# Reshaping a minibinder for Streptomyces immunity protein 53

Our target was immunity protein 53 of a polymorphic toxin system from Streptomyces.

Target sequence: METWDPGYQRRTIGLEEAWDAYRRLPLHVSASFSWNDCEEETLIVGVEPEFSTVTMGRERSFWNLRVSEDEEKVPIRMGPDDYMWPRGCILPRDMGLELLQKVDDFDSLFDEYSWAEG

Starting binder: MSEAEIRAARASLDAIERKLDNGEEPTFADLIRLIAIFMRAKEHRELNEMAIDLGWRVLRAMQ

Co-folded model of the target and the binder:
Amino acid sequence: METWDPGYQRRTIGLEEAWDAYRRLPLHVSASFSWNDCEEETLIVGVEPEFSTVTMGRERSFWNLRVSEDEEKVPIRMGPDDYMWPRGCILPRDMGLELLQKVDDFDSLFDEYSWAEG
Amino acid sequence: MSEAEIRAARASLDAIERKLDNGEEPTFADLIRLIAIFMRAKEHRELNEMAIDLGWRVLRAMQ
Repeated sequence: METWDPGYQRRTIGLEEAWDAYRRLPLHVSASFSWNDCEEETLIVGVEPEFSTVTMGRERSFWNLRVSEDEEKVPIRMGPDDYMWPRGCILPRDMGLELLQKVDDFDSLFDEYSWAEG
Repeated sequence: MSEAEIRAARASLDAIERKLDNGEEPTFADLIRLIAIFMRAKEHRELNEMAIDLGWRVLRAMQ
């Protein structure tokens, strides 16, 4: 499990340590978590003060977790930069942690949740 | 995508590609930018494909 902070320090930590770090993030801090099962599958979680994002890399594509069909692109800030992101893919902050706690089976994650290919 | 958005996206893709070609370590911000371009460029085949390809180059470099 890799975590990234605004200072660009990448750390490799265990899954339970990553979950604890997520829970303890101050509400004003941005962070990112990634987990790779193999060279071909990855889960990427971004955490911001008011929301989270979850992206799965698989099948040589990127899939964003969605909680609605709303495809309107709206500006969000992730770290120091702005991005245009589908409104339906802007998640509750705690949902990023929910997904990070289930990284042991990518097939089950892909089937259990709704994903939008890029 | 407007023509201004296309130019900005291409510049970002070129910059990330140059970084990878020079052996510089990519950042999480680089990956998020590629994913954002991938989502934004659904109707622009060339940009969409380049964003996917660079995204996977970044992921492999981060391993």

The structures and outcomes we will look at were computed rather than measured, so take them as plausible but untested predictions.

## A36S

Let's begin in the binder's helix 2, where A36 rested against the target's Y83. The candidate with serine here scored above the starting design and became the incumbent, the design to beat.

The new hydroxyl formed a hydrogen bond to the backbone of target M84. That bond probably explained the gain, which came even as binder R33 lost its salt bridge to target D81.

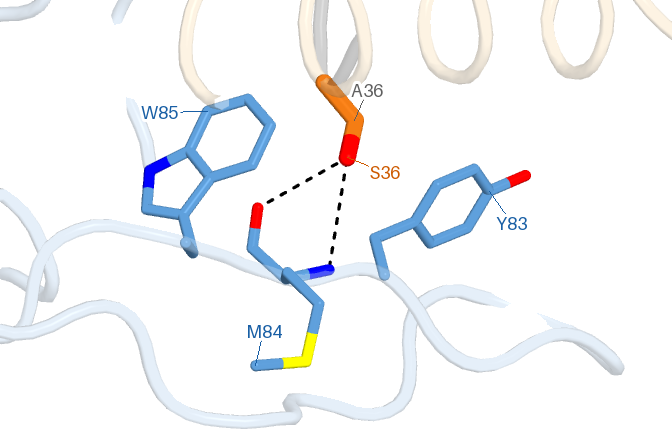
A36S, with the old side chain in gray, the new one in orange, and target Y83, M84 and W85 in blue. Dashes in these pictures mark polar contacts in a single prediction; only those that persist from model to model count as bonds in the text.

## I35V

Next door, binder I35 touched the target's T55, F62 and W85, and valine shortened it by one carbon. Predicted affinity was far lower, so isoleucine stayed.

Valine still reached T55 and F62 but no longer W85, and the hydrogen bond from binder S36 disappeared too. A tiny trim seems to have disturbed how this stretch of helix sat on the target.

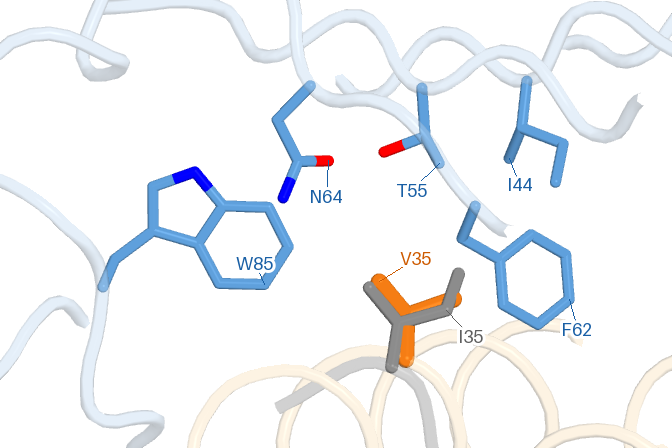
I35V among target I44, T55, F62, N64 and W85.

## I35M

What about a longer, unbranched side chain against the same target residues, T55, F62 and W85? Methionine in place of binder I35 scored far below the incumbent.

The binder could not be placed reliably on the target, so we had no new contacts to inspect. Taken with valine, the result suggested that hydrophobicity alone was not enough here and that shape mattered.

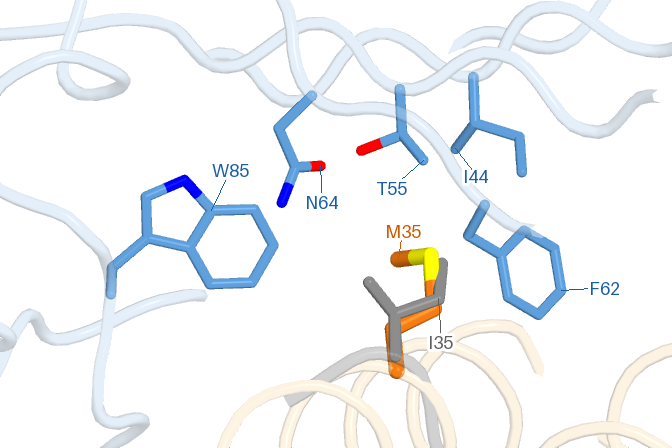
I35M with target I44, T55, F62, N64 and W85.

## L31Y

One turn back along helix 2, L31 lay against target I44 and F62. Its mutation to tyrosine was predicted to impair binding severely and was dropped.

No trustworthy bound arrangement emerged. One possibility is that a rigid ring with a polar tip could not fit the hydrophobic space leucine had filled.

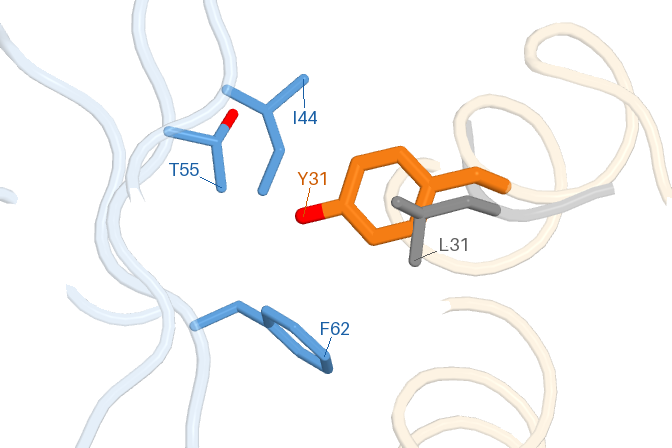
L31Y beside target I44, T55 and F62.

## F28S

Binder F28, also in helix 2, laid its ring across the target's W4, S32 and I44. With serine in its place, the candidate was predicted to bind far more weakly, and the incumbent stood.

The modelled complex was too uncertain to read. Still, serine could hardly cover the same surface, so the mutation likely removed a hydrophobic anchor.

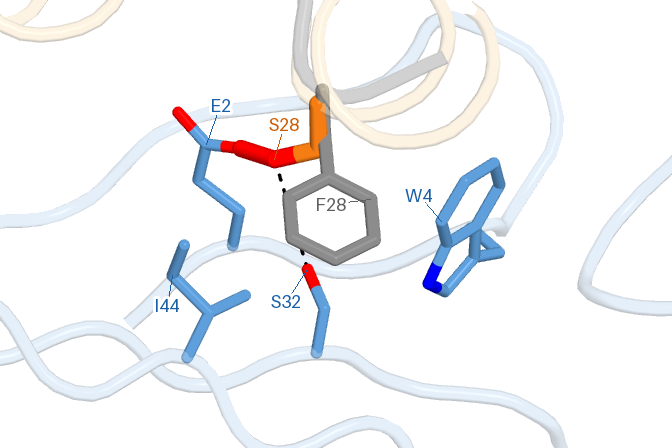
F28S near target E2, W4, S32 and I44.

## L31M

Back at binder position 31, methionine replaced the leucine that met target I44 and F62. This candidate scored below the incumbent and was set aside.

Methionine touched both of those residues, so the local contacts did not explain the loss. Binder R60 did come close to target R60, a possible repulsion. With tyrosine also faring poorly, leucine's compact branched shape may simply have fitted better.

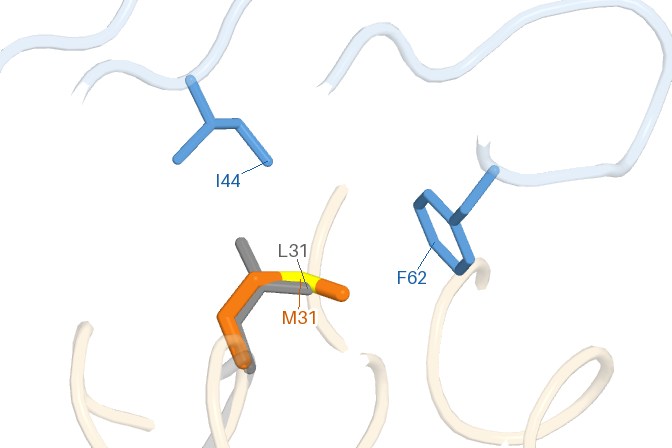
L31M alongside target I44 and F62.

## F38N

Further along helix 2, F38 contacted the target's F62, E117 and G118. The mutation traded its ring for a small, polar asparagine. Predicted affinity was far higher, and this became the incumbent, carrying both A36S and F38N.

Of those partners, asparagine kept only G118. But look at its neighbours: binder M39 now reached target N64, and binder K42 hydrogen-bonded to the backbone of target E117. Some packing was lost, including that of binder L31 and I35 against target F62. Perhaps the ring had crowded the target's C-terminal end, and removing it let the helix settle. A side chain can touch the target extensively and still be worth replacing.

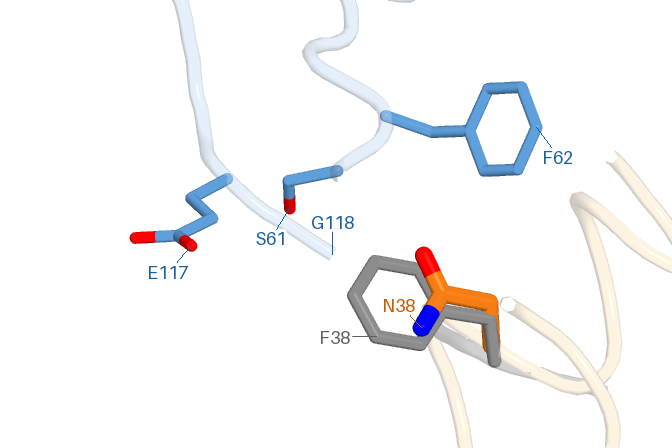
F38N with target S61, F62, E117 and G118.

## K42L

In the loop after helix 2, binder K42 made that backbone bond to target E117 and leaned on G118. Changing it to leucine left predicted affinity about the same, and the incumbent kept lysine.

Leucine held on to G118 but gave up the hydrogen bond, while binder Q63 gained one to target N36. Either the changes offset each other, or the lysine's bond was worth little.

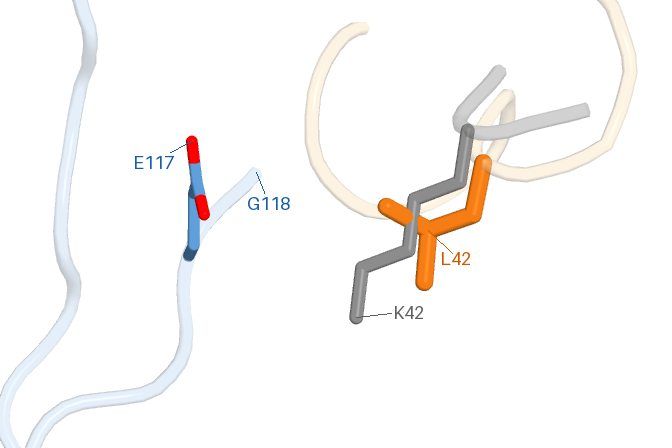
K42L next to target E117 and G118.

## W56F

Now to helix 3, where binder W56 spread over target E40, G57, R60 and F62. A candidate with phenylalanine scored about level with the incumbent, so tryptophan remained.

The smaller ring lost E40, retained the others and added target S61, while binder I35 regained target F62. A single hydrophobic ring apparently did the job about as well.

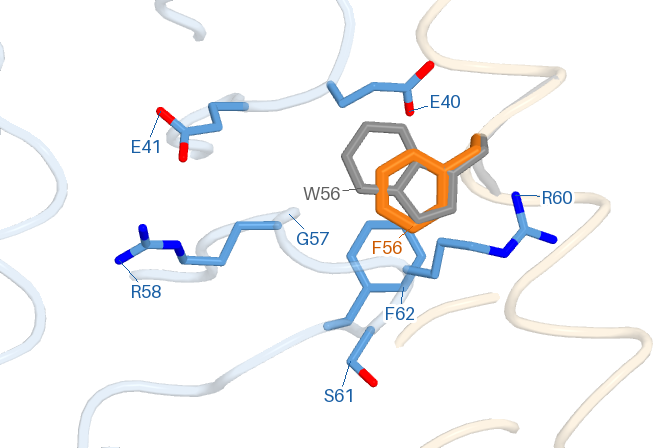
W56F amid target E40, G57, R58, R60, S61 and F62.

## M39L

Binder M39, in helix 2, nestled against the target's N64, W85 and P86. Leucine here was predicted to impair binding and was not carried forward.

It touched the very same residues, so the contacts offered no explanation. Methionine's longer, more flexible chain may have followed the surface more closely.

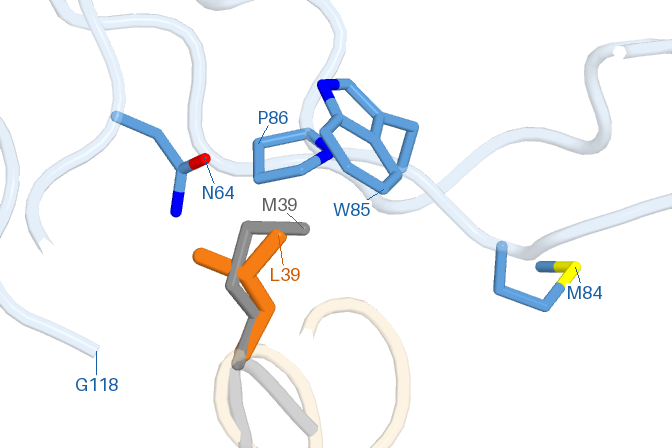
M39L with target N64, M84, W85, P86 and G118.

## W56H

Histidine was next to replace binder W56, the ring covering target E40, G57, R60 and F62. The candidate was predicted to bind more weakly, leaving the incumbent in place.

Histidine kept R60 and F62 and hydrogen-bonded to the backbone of target S61, but lost E40 and G57. Recall that phenylalanine had been tolerated. This site probably valued a broad nonpolar face more than an added hydrogen bond.

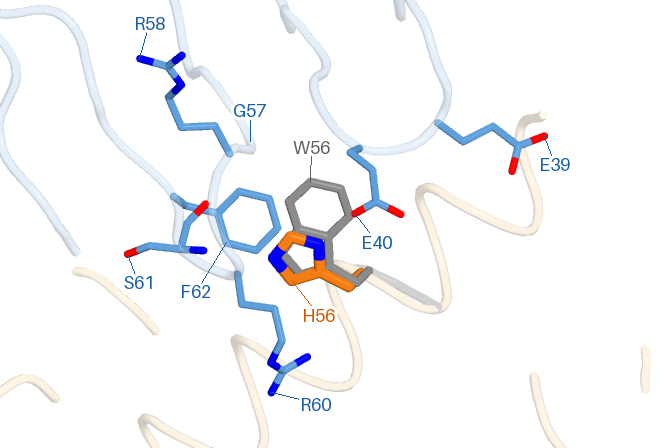
W56H near target E40, G57, R60, S61 and F62.

## R40M

In helix 2, binder R40 ran alongside the target's M84, and mutation to methionine removed its charge. This was predicted to improve binding, so R40M joined A36S and F38N in the incumbent.

The partner was still M84. An uncharged, greasy chain likely suited that hydrophobic neighbour better, even though binder K42 lost touch with target G118, and binder L59 with target I44.

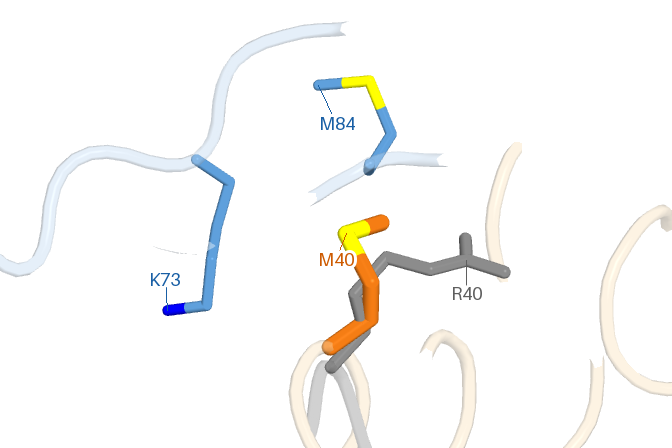
R40M beside target K73 and M84.

## R33F

In the incumbent's helix 2, R33 lay against target Y83 and hydrogen-bonded to the backbone of target D82. With phenylalanine there, predicted affinity was lower, and arginine was retained.

The ring preserved the Y83 contact but could not donate a hydrogen bond, and binder M62 lost its packing against target R10. Arginine's ability to pack and bond at once probably made the difference.

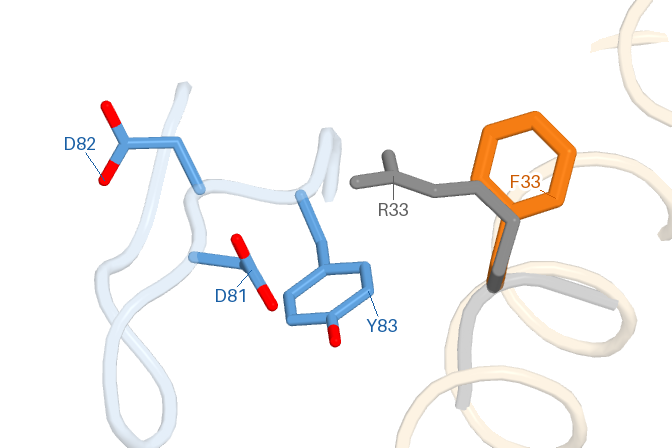
R33F with target D81, D82 and Y83.

## S36L

By now, binder S36 touched target Y83 and W85 as well as bonding to the M84 backbone. A candidate with leucine at this position scored far below the incumbent and went no further.

Leucine met both aromatic residues, but the hydrogen bond was gone. So were binder R33's bond to target D82 and binder M40's contact with target M84. The added bulk plausibly propped the helix away from a strand that alanine and serine had let it approach.

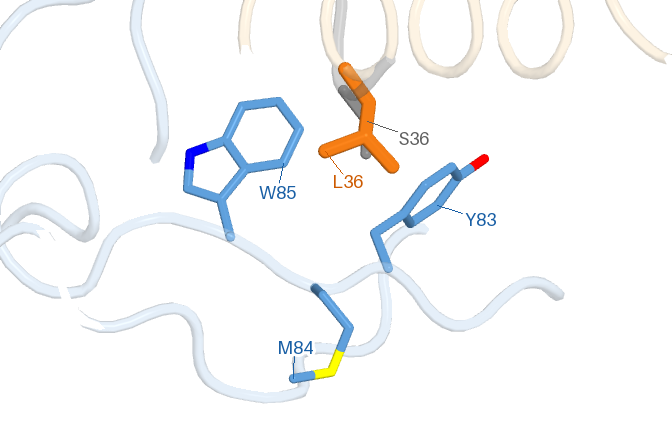
S36L among target Y83, M84 and W85.

## M40I

Binder M40, resting on target M84, was then exchanged for branched isoleucine. Predicted binding was essentially unchanged, and methionine stayed.

Isoleucine maintained the M84 contact and also reached target K73. The position seemed to care more about hydrophobic character than exact shape.

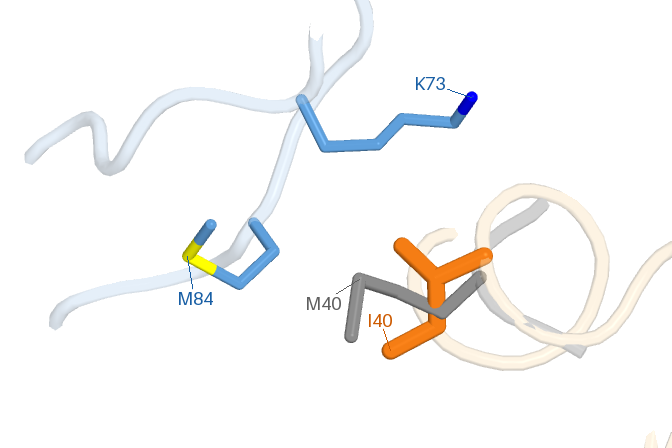
M40I alongside target K73 and M84.

## I35S

In this incumbent, binder I35 contacted target T55 and W85. Serine, small and polar, was predicted to weaken binding and was not adopted.

It kept W85 but lost T55. Binder L31 also parted from target I44, and binder M39 from W85, although binder F28 gained target S34. Once again, isoleucine's shape appeared to support the packing around it. The penalty was milder than for valine or methionine, but those were tested on an earlier incumbent, so we cannot rank them directly.

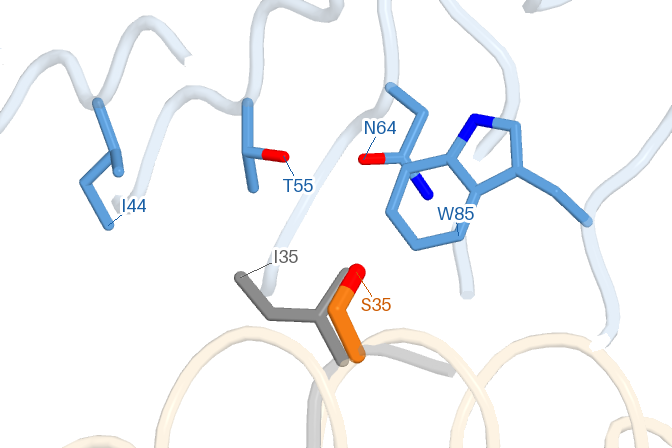
I35S with target I44, T55, N64 and W85.

## I32Y

Binder I32, in helix 2, sat against target M78, Y83 and W85, and the mutation introduced a bulkier tyrosine. The candidate scored about the same as the incumbent, which kept its isoleucine.

Tyrosine retained M78 and Y83, lost W85, and both touched and hydrogen-bonded to target S32. Binder F28 gained target F33 and S34, and the backbone of binder A29 bonded to target Y83, while binder M62 left target W4. The gains and losses may have cancelled out.

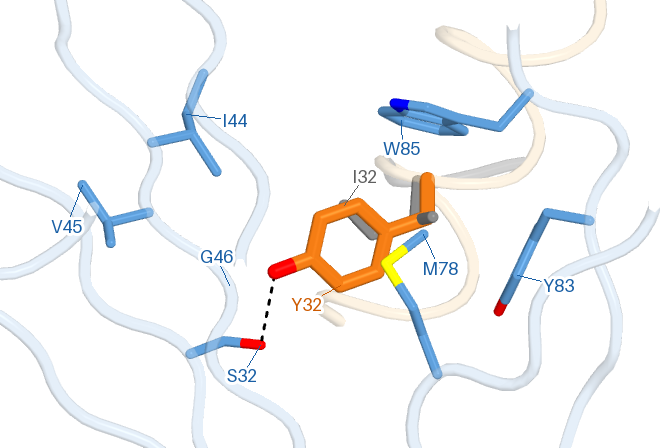
I32Y near target S32, I44, M78, Y83 and W85.

## A36S, F38N and R40M together

The best design overall carried these three mutations and was predicted to bind far more tightly than the starting binder, with a confidently modelled interface.

Final binder: MSEAEIRAARASLDAIERKLDNGEEPTFADLIRLISINMMAKEHRELNEMAIDLGWRVLRAMQ

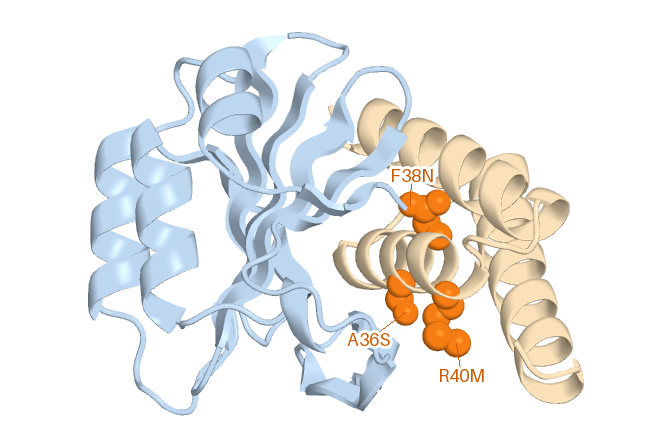
The whole final complex, with the target in pale blue, the binder in pale orange, and the side chains from A36S, F38N and R40M as orange spheres.

So what did this target want from a binder? The predictions favored a closely fitted hydrophobic face on helix 2: phenylalanine at 28 against target W4 and I44, leucine at 31 against I44, isoleucine at 35 against T55 and W85, and methionine at 39 against W85 and P86. Beside that face, they favored side chains that hydrogen-bonded to the target's backbone, namely arginine at 33 and a small serine at 36.

They also preferred asparagine to phenylalanine at binder position 38, methionine or isoleucine at 40, and tryptophan or phenylalanine at 56 in helix 3. There was room for tyrosine at 32 and leucine at 42, though neither brought a gain.

What the predictions discouraged was bulk at 36, loss of the ring at 28, phenylalanine at 33, a small polar ring at 56, and even conservative-looking hydrophobic swaps at 31, 35 and 39.